# Design review of a minibinder against bovine oxidized purine nucleoside triphosphate hydrolase

The target was oxidized purine nucleoside triphosphate hydrolase from Bovinae, an enzyme that breaks down oxidized nucleotides before they can be built into DNA. The site lay toward its C-terminal end, where a largely hydrophobic helical surface is flanked by a loop and a strand, each carrying an aspartate.

Target sequence: MCASRLYTLVLVLQPQRVLLGMKKRGFGAGRWNGFGGKVHEGETIEDGAKRELQEESGLTVDALHKVGQITFEFVGDPELMDVHVFCTDRVQGTPVESDEMRPQWFRLDQIPFGDMWPDDSYWFPLLLQRKKFRGYFRFQGQDTILDYTLHEVDAV

Starting binder sequence: SRAERAREFTRREAGAFHQSLQELSKHAGDPEEYQRRAYKFAAGFRKKAEEYAESNPKRASLLRTFAYFFDMLAEQ

Computed backbone of the complex, before any changes:
């Protein structure tokens, strides 16, 4: 049994646009992504998702909706990333740039997939169609998907 | 190798999706042309999905997902 660590990812998705952040430093720097991070001891996954959204974008939210779960394996690292994906269309506040993230709204036909993690091209179309999903992606480095599974589910 | 095939698959399918999306976005100022092109891209991905339906169901599923995305854009 491989050890795994819990992460969150939040997509603020409105009818014709999605909010992404340019990661300015650390893991994934230089790529647009949703907002999220590690779940702390003593908090629920959803609470961790709300906290990370506020820390990285300044936005607060009353409720998040579970839309997916993705396991990531990086060859050479025995710890799996167990990423819980949430969506919301209602937030309070205006996105604020931080030292870690530069938020920006993108029209759905202008999502910068070429400057995002390569797995996003596989599951964002499901997310944008309001489908729920489970996925697994095995990476070599940060650019190469060696193998994956992805399927729609009724409940995450 | 498996790494080479996985990298090629990612580049090929993701590249076609990205190129189609970039081309479509150029027509945002012309609703009829935008819709026509979006449906054309959807049909192309759907046809390719049918070619892989037996030999590579996972690839076919991904291609169908891309097709539905263009249908969604056409219907906005």

The binder had 76 residues in three helices. Every mutation below was made in the binder, and every residue numbered above 100 belongs to the target. All structures and effects on binding were computed, and it would take experiments to confirm them.

In the starting model, binder helix 3 lay along the target helix, with Leu62, Thr65, Phe66, Phe69 and Met72 covering Tyr122, Pro125, Leu126 and Leu128. From binder helix 1, Phe17, His18 and Leu21 gathered around target Phe113. On one flank, binder Tyr34 formed a hydrogen bond to Asp109, and on the other, binder Lys58 formed a salt bridge with Asp147. Each variant was built on and compared with the incumbent, meaning the best design up to that point.

Variant 1. Ser25 in helix 1, which lightly brushed target Asp109 and Gln110, was mutated to Tyr. The variant ranked far worse than the starting design and was dropped. It could not be placed reliably on the target, so its contacts were unknown. A large ring may not have fitted where the serine approached the target loop.

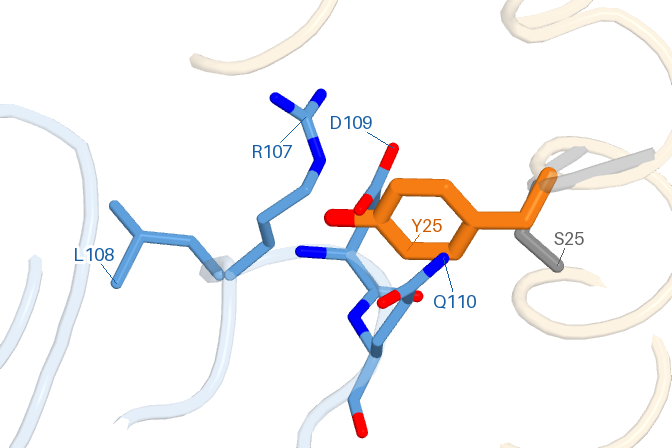
Ser25 to Tyr, overlaid on the earlier pose, with the old side chain in gray, the new one in orange, and target Arg107, Leu108, Asp109 and Gln110 in blue. The close-ups each come from a single predicted structure, whose polar contacts are dashed; a bond that most other predictions lack is treated as absent in the text.

Variant 2. Phe69 to Gly removed a helix 3 side chain that rested on target Pro125 and Leu128. Predicted affinity was much lower, and phenylalanine was retained. No dependable binding arrangement emerged. Losing the ring probably uncovered a hydrophobic patch in the middle of the site, and glycine may also have destabilized the helix.

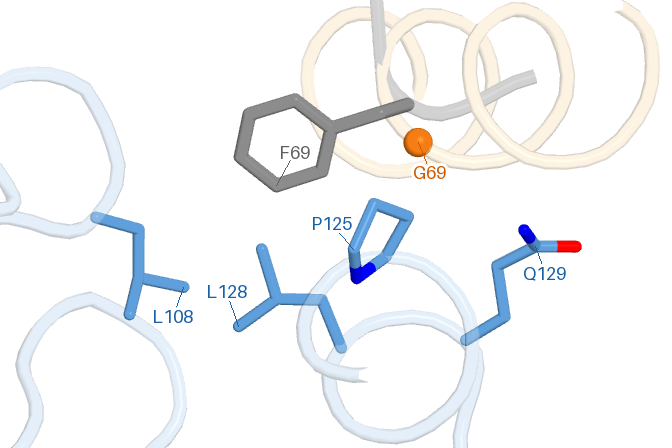
Phe69 to Gly, shown with target Leu108, Pro125, Leu128 and Gln129.

Variant 3. Two mutations were made in helix 1, Phe9 to Ser and Phe17 to Tyr. Phe9 had no persistent contact with the target, whereas Phe17 lay against Phe113. The pair was computed to be strongly unfavorable and was discarded, and the model gave no trustworthy placement. The new hydroxyl at position 17 may have been buried without a partner, or losing Phe9 may have loosened the binder's fold. The two effects could not be separated.

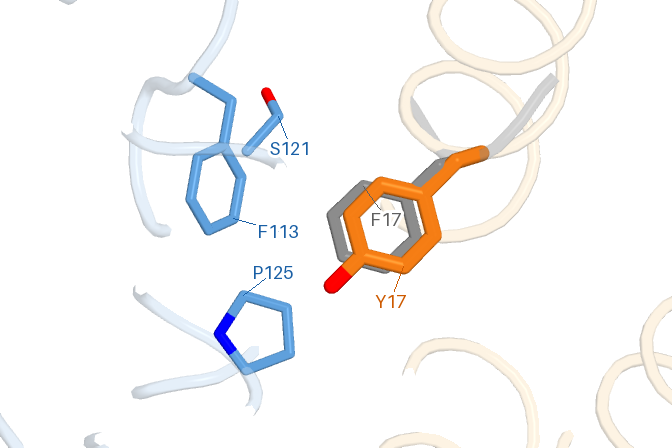
Phe17 to Tyr, overlaid on the earlier pose beside target Phe113, Ser121 and Pro125.

Variant 4. Met72, which contacted target Leu128 from helix 3, was mutated to Phe. The ranking was essentially unchanged, so the starting design remained the incumbent. The ring lay against target Leu108 and Gln129 instead, which suggested an exchange of contacts of similar value.

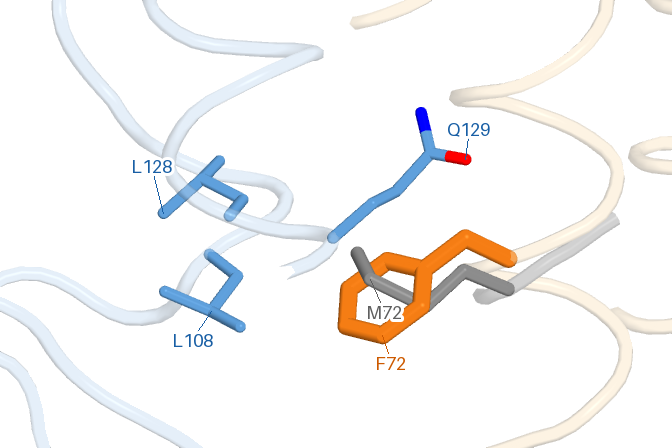
Met72 to Phe, shown with target Leu108, Leu128 and Gln129.

Variant 5. Tyr68 to Asn changed a helix 3 residue that only grazed target Gln129. This variant ranked better and became the incumbent. Asn68 touched Gln129 just as lightly, but binder Thr10 gained contact with target Tyr148, and the backbone of binder Thr65 formed a hydrogen bond to Gln129. Removing a bulky ring at the rim may have let the neighboring surfaces settle together.

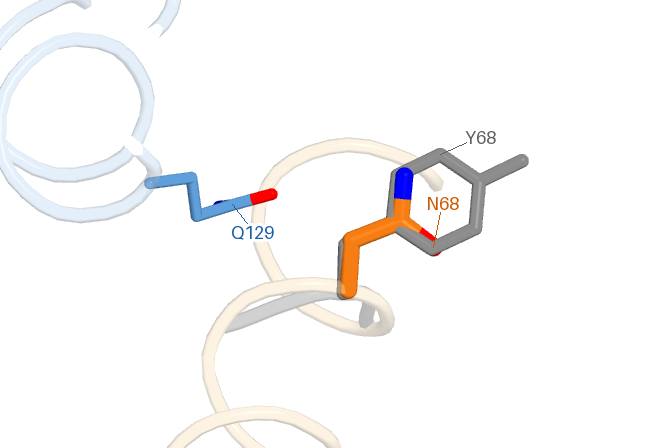
Tyr68 to Asn, shown with target Gln129.

Variant 6. His18 to Pro in helix 1 was combined with Lys58 to Arg in helix 3. His18 had touched target Phe113 and Ser121, with a hydrogen bond to the serine. Lys58 had paired with Asp147, lain against Tyr148 and hydrogen-bonded to that tyrosine's backbone. Predicted affinity was about the same, and neither mutation was kept. Arg58 reproduced the lysine's interactions, as its shared charge would suggest, while Pro18 retained only Phe113. Binder Phe69 gained contact with Gln129, but Arg7 lost a hydrogen bond to the Leu146 backbone and Met72 left Leu128. Proline usually disturbs a helix, and the contacts did not explain why the pair was tolerated.

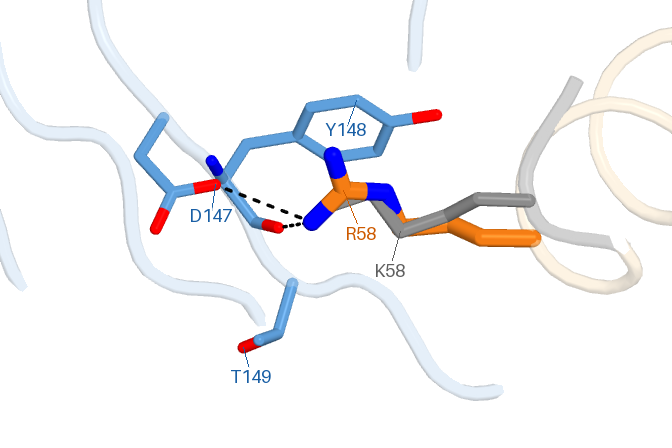
Lys58 to Arg, shown with target Asp147, Tyr148 and Thr149.

Variant 7. Arg7 in helix 1 was mutated to Tyr. In the incumbent, it lay against target Leu146 and hydrogen-bonded to its backbone. The mutation was computed to be roughly neutral and was not adopted. Tyr7 rested on target Thr144 and Ile145, and binder Thr10 gained a hydrogen bond to Tyr122. These interactions plausibly made up for the ones lost.

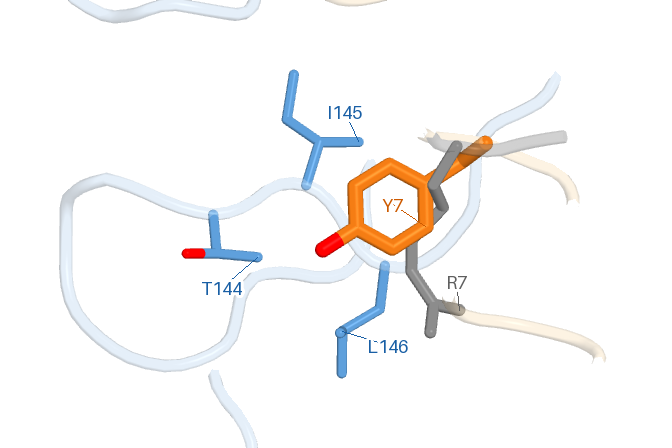
Arg7 to Tyr, shown with target Thr144, Ile145 and Leu146.

Variant 8. Gly15 to Gln added a side chain at a helix 1 position that had no lasting contact with the target. The variant ranked level with the incumbent, and glycine stayed. Gln15 found no regular partner either, and binder Thr10 lost its contact with Tyr148. The position was probably too far from the target to matter much.

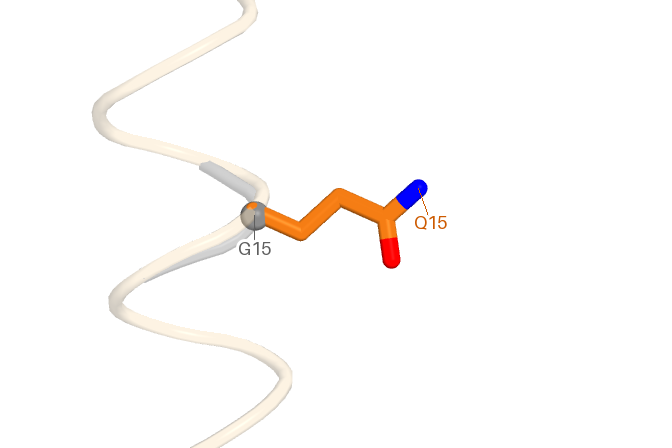
Gly15 to Gln, with no target residue near enough to be drawn.

Variant 9. Met72 to Phe was tried again, now alongside Asn68, where the methionine touched both Leu128 and Gln129 of the target. Predicted affinity hardly moved, and the mutation was left out. Phe72 kept both contacts and added Leu108, but the hydrogen bonds from binder Arg7 to the Leu146 backbone and from the Thr65 backbone to Gln129 disappeared. Broader hydrophobic coverage may have been offset by these polar losses.

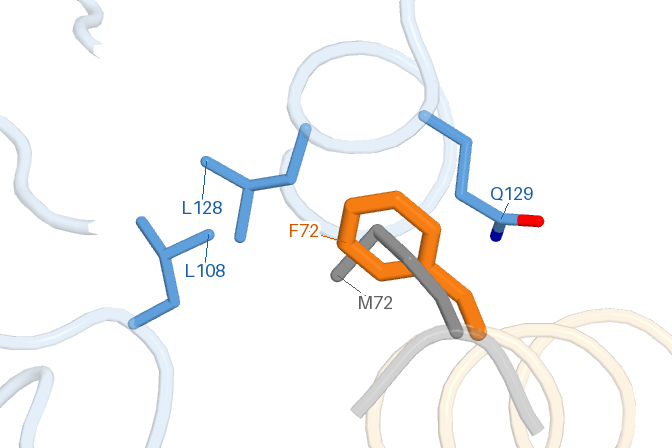
Met72 to Phe, drawn beside target Leu108, Leu128 and Gln129.

Variant 10. Arg59, a helix 3 residue that did not consistently reach the target, was mutated to Leu. This was predicted to strengthen binding, and Leu59 joined Asn68 in the new incumbent. The leucine made only glancing contact with target Tyr148, while binder Thr10 lost its own contact with that ring, so the contacts did not readily explain the gain. A nonpolar, helix-favoring residue may have suited the edge of the tyrosine or steadied the binder next to Lys58.

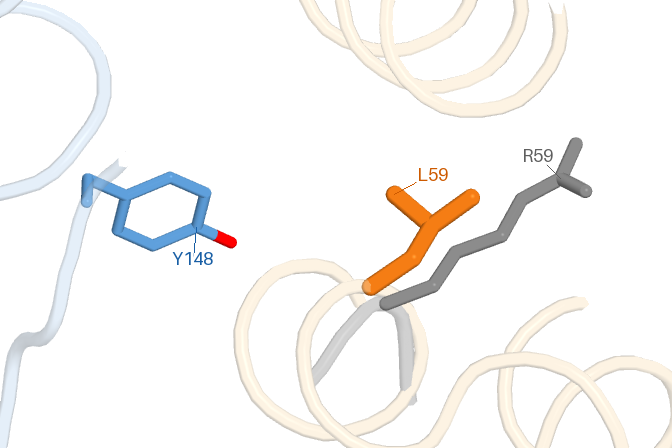
Arg59 to Leu, shown with target Tyr148.

Variant 11. Ala28 to Gly trimmed a binder loop residue that just reached target Arg107. There was no appreciable change in rank, and alanine was retained. Gly28 had no regular target contact, while the backbone of binder Lys58 gained a hydrogen bond to Tyr148. The alanine's methyl group appeared to contribute little.

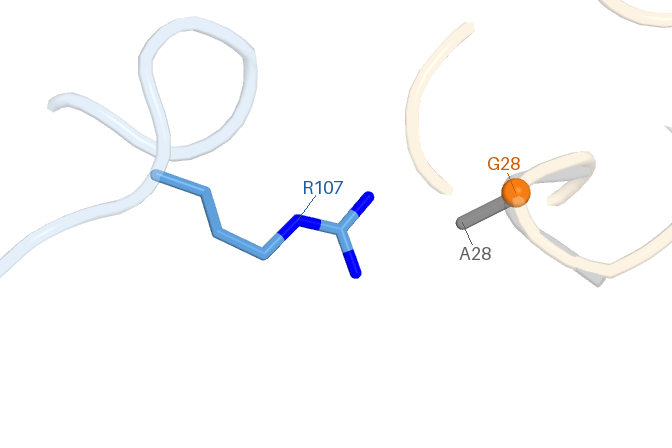
Ala28 to Gly, shown with target Arg107.

Variant 12. The same Ala28, still skimming target Arg107, was mutated to Ser. The effect was again computed to be neutral, leaving the incumbent in place. Ser28 kept the faint contact without gaining a hydrogen bond to the target. Together with the glycine result, this suggested that small residues were interchangeable at this edge of the site.

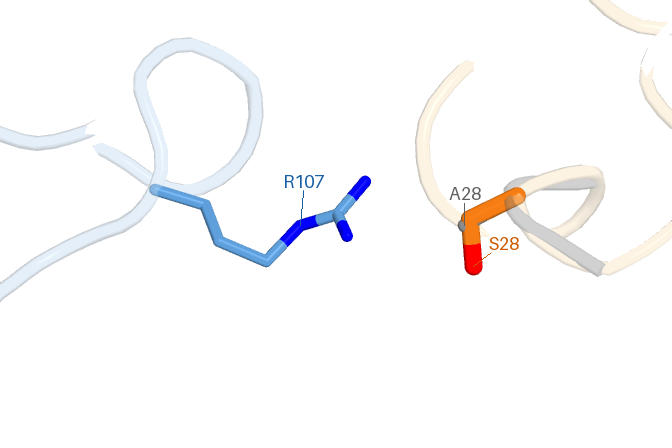
Ala28 to Ser, shown with target Arg107.

Variant 13. Leu73 in helix 3, then in marginal contact with target Leu108 and Asp109, was mutated to Arg. The mutation was predicted to weaken binding greatly and was rejected. The binder adopted a different pose, in which Arg73 formed a salt bridge with target Glu152, outside the original site. A long, charged side chain may have been hard to accommodate near Leu108, or the leucine may have supported the binder's own helix packing.

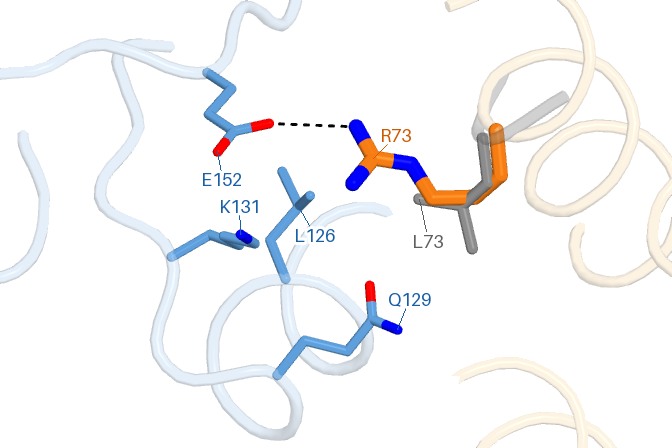
Leu73 to Arg, with the old binder overlaid on the new pose beside target Leu126, Gln129, Lys131 and Glu152.

Variant 14. Phe66 to Asn replaced a helix 3 ring that sat against target Pro125. The variant ranked about equal to the incumbent and was not carried forward. Asn66 only brushed Ser121 and Pro125. Binder His18 lost its hydrogen bond to Ser121, while Leu62 gained contact with Tyr148. Other binder residues around Pro125 may have covered it well enough to make this ring dispensable.

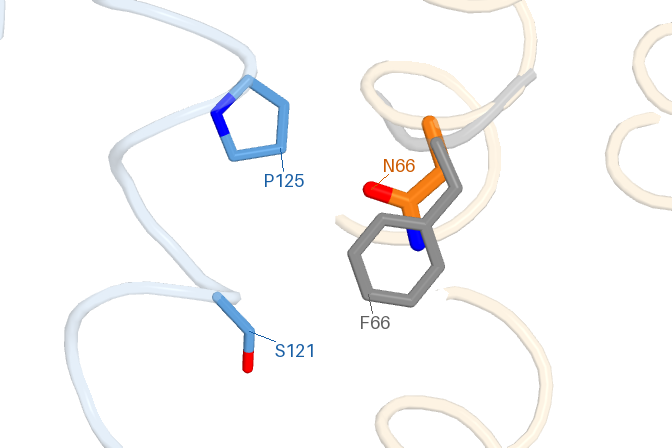
Phe66 to Asn, shown with target Ser121 and Pro125.

Variant 15. Phe66, with its ring on target Pro125, was next mutated to Tyr. Predicted affinity was similar, so the incumbent stood. Tyr66 preserved the proline contact and added a hydrogen bond to the backbone of target Ser121. That bond may only have repaid the cost of taking the hydroxyl out of water.

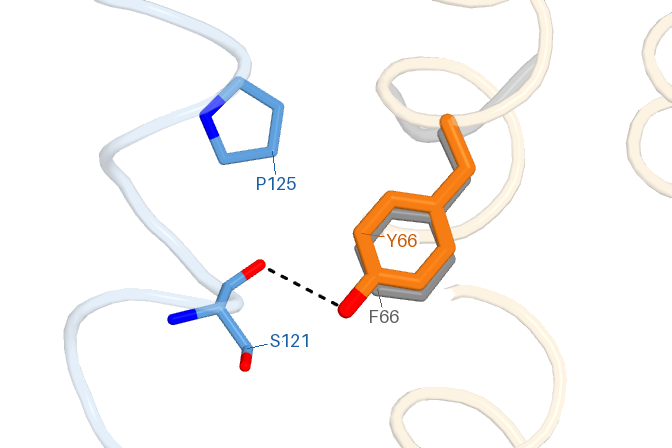
Phe66 to Tyr, shown with target Ser121 and Pro125.

Variant 16. Ala14 to Val in helix 1 was paired with Phe66 to Trp in helix 3. Ala14 had no sustained target contact, and Phe66 lay on Pro125. The pair was computed to be favorable, and both mutations were kept. Val14 reached target Tyr122, while Trp66 covered Pro125 and hydrogen-bonded to the Ser121 backbone. The backbone of binder Lys58 also gained a hydrogen bond to Tyr148. Tyr66 had made similar contacts without benefit, so the gain may have come from valine filling space beside Tyr122, from the larger indole, or from both. Neither mutation was tested alone.

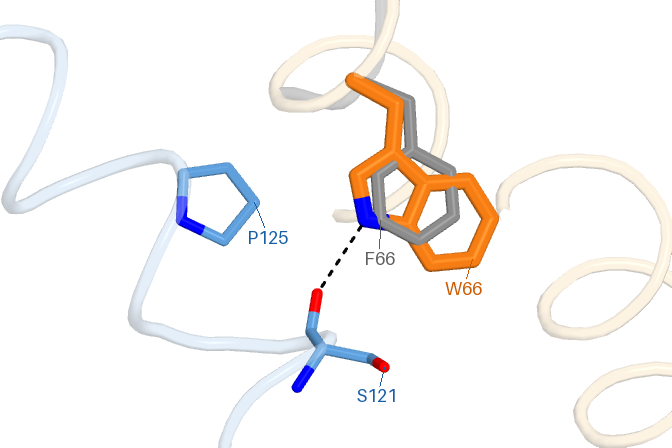
Phe66 to Trp, shown with target Ser121 and Pro125.

The best design overall was variant 16, which carried Ala14 to Val, Arg59 to Leu, Phe66 to Trp and Tyr68 to Asn. It ranked far better than the starting design, and its interface was predicted with confidence.

Final binder sequence: SRAERAREFTRREVGAFHQSLQELSKHAGDPEEYQRRAYKFAAGFRKKAEEYAESNPKLASLLRTWANFFDMLAEQ

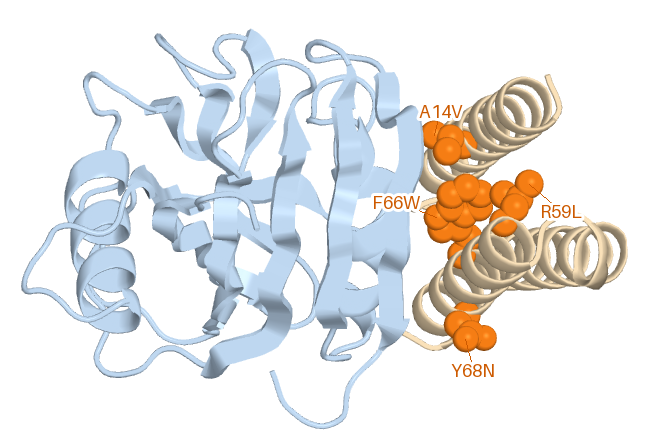
The whole final complex, with the target in pale blue, the binder in pale orange, and side chains that differ from the start as orange spheres.

The predictions favored a binder with a hydrophobic center and polar anchors on either side. The clearest case for a large nonpolar side chain was binder Phe69, over target Pro125 and Leu128. Around it in the best model, binder Phe17, His18 and Leu21 covered Phe113, while Thr10, Val14 and Leu62 met Tyr122 and Thr65 lay across Pro125 and Leu126. Binder position 66 accepted Phe, Tyr or Asn, and Trp was favored in combination with Val14.

On the flanks, the favored designs kept binder Tyr34 as a hydrogen-bonding partner for target Asp109 and a positive charge at binder position 58 for Asp147, although neither feature was tested by removal. At the rim, the predictions preferred Asn to Tyr at binder position 68 and Leu to Arg at 59. The substitutions tried at binder positions 7, 15, 28 and 72 made little difference.

The predictions argued against a bulky ring at binder position 25, glycine at 69, arginine at 73, and Ser9 combined with Tyr17. Light contact did not mean that a position was free to change, as Ser25 and Leu73 showed, and a new hydrogen bond or salt bridge did not by itself ensure higher predicted affinity.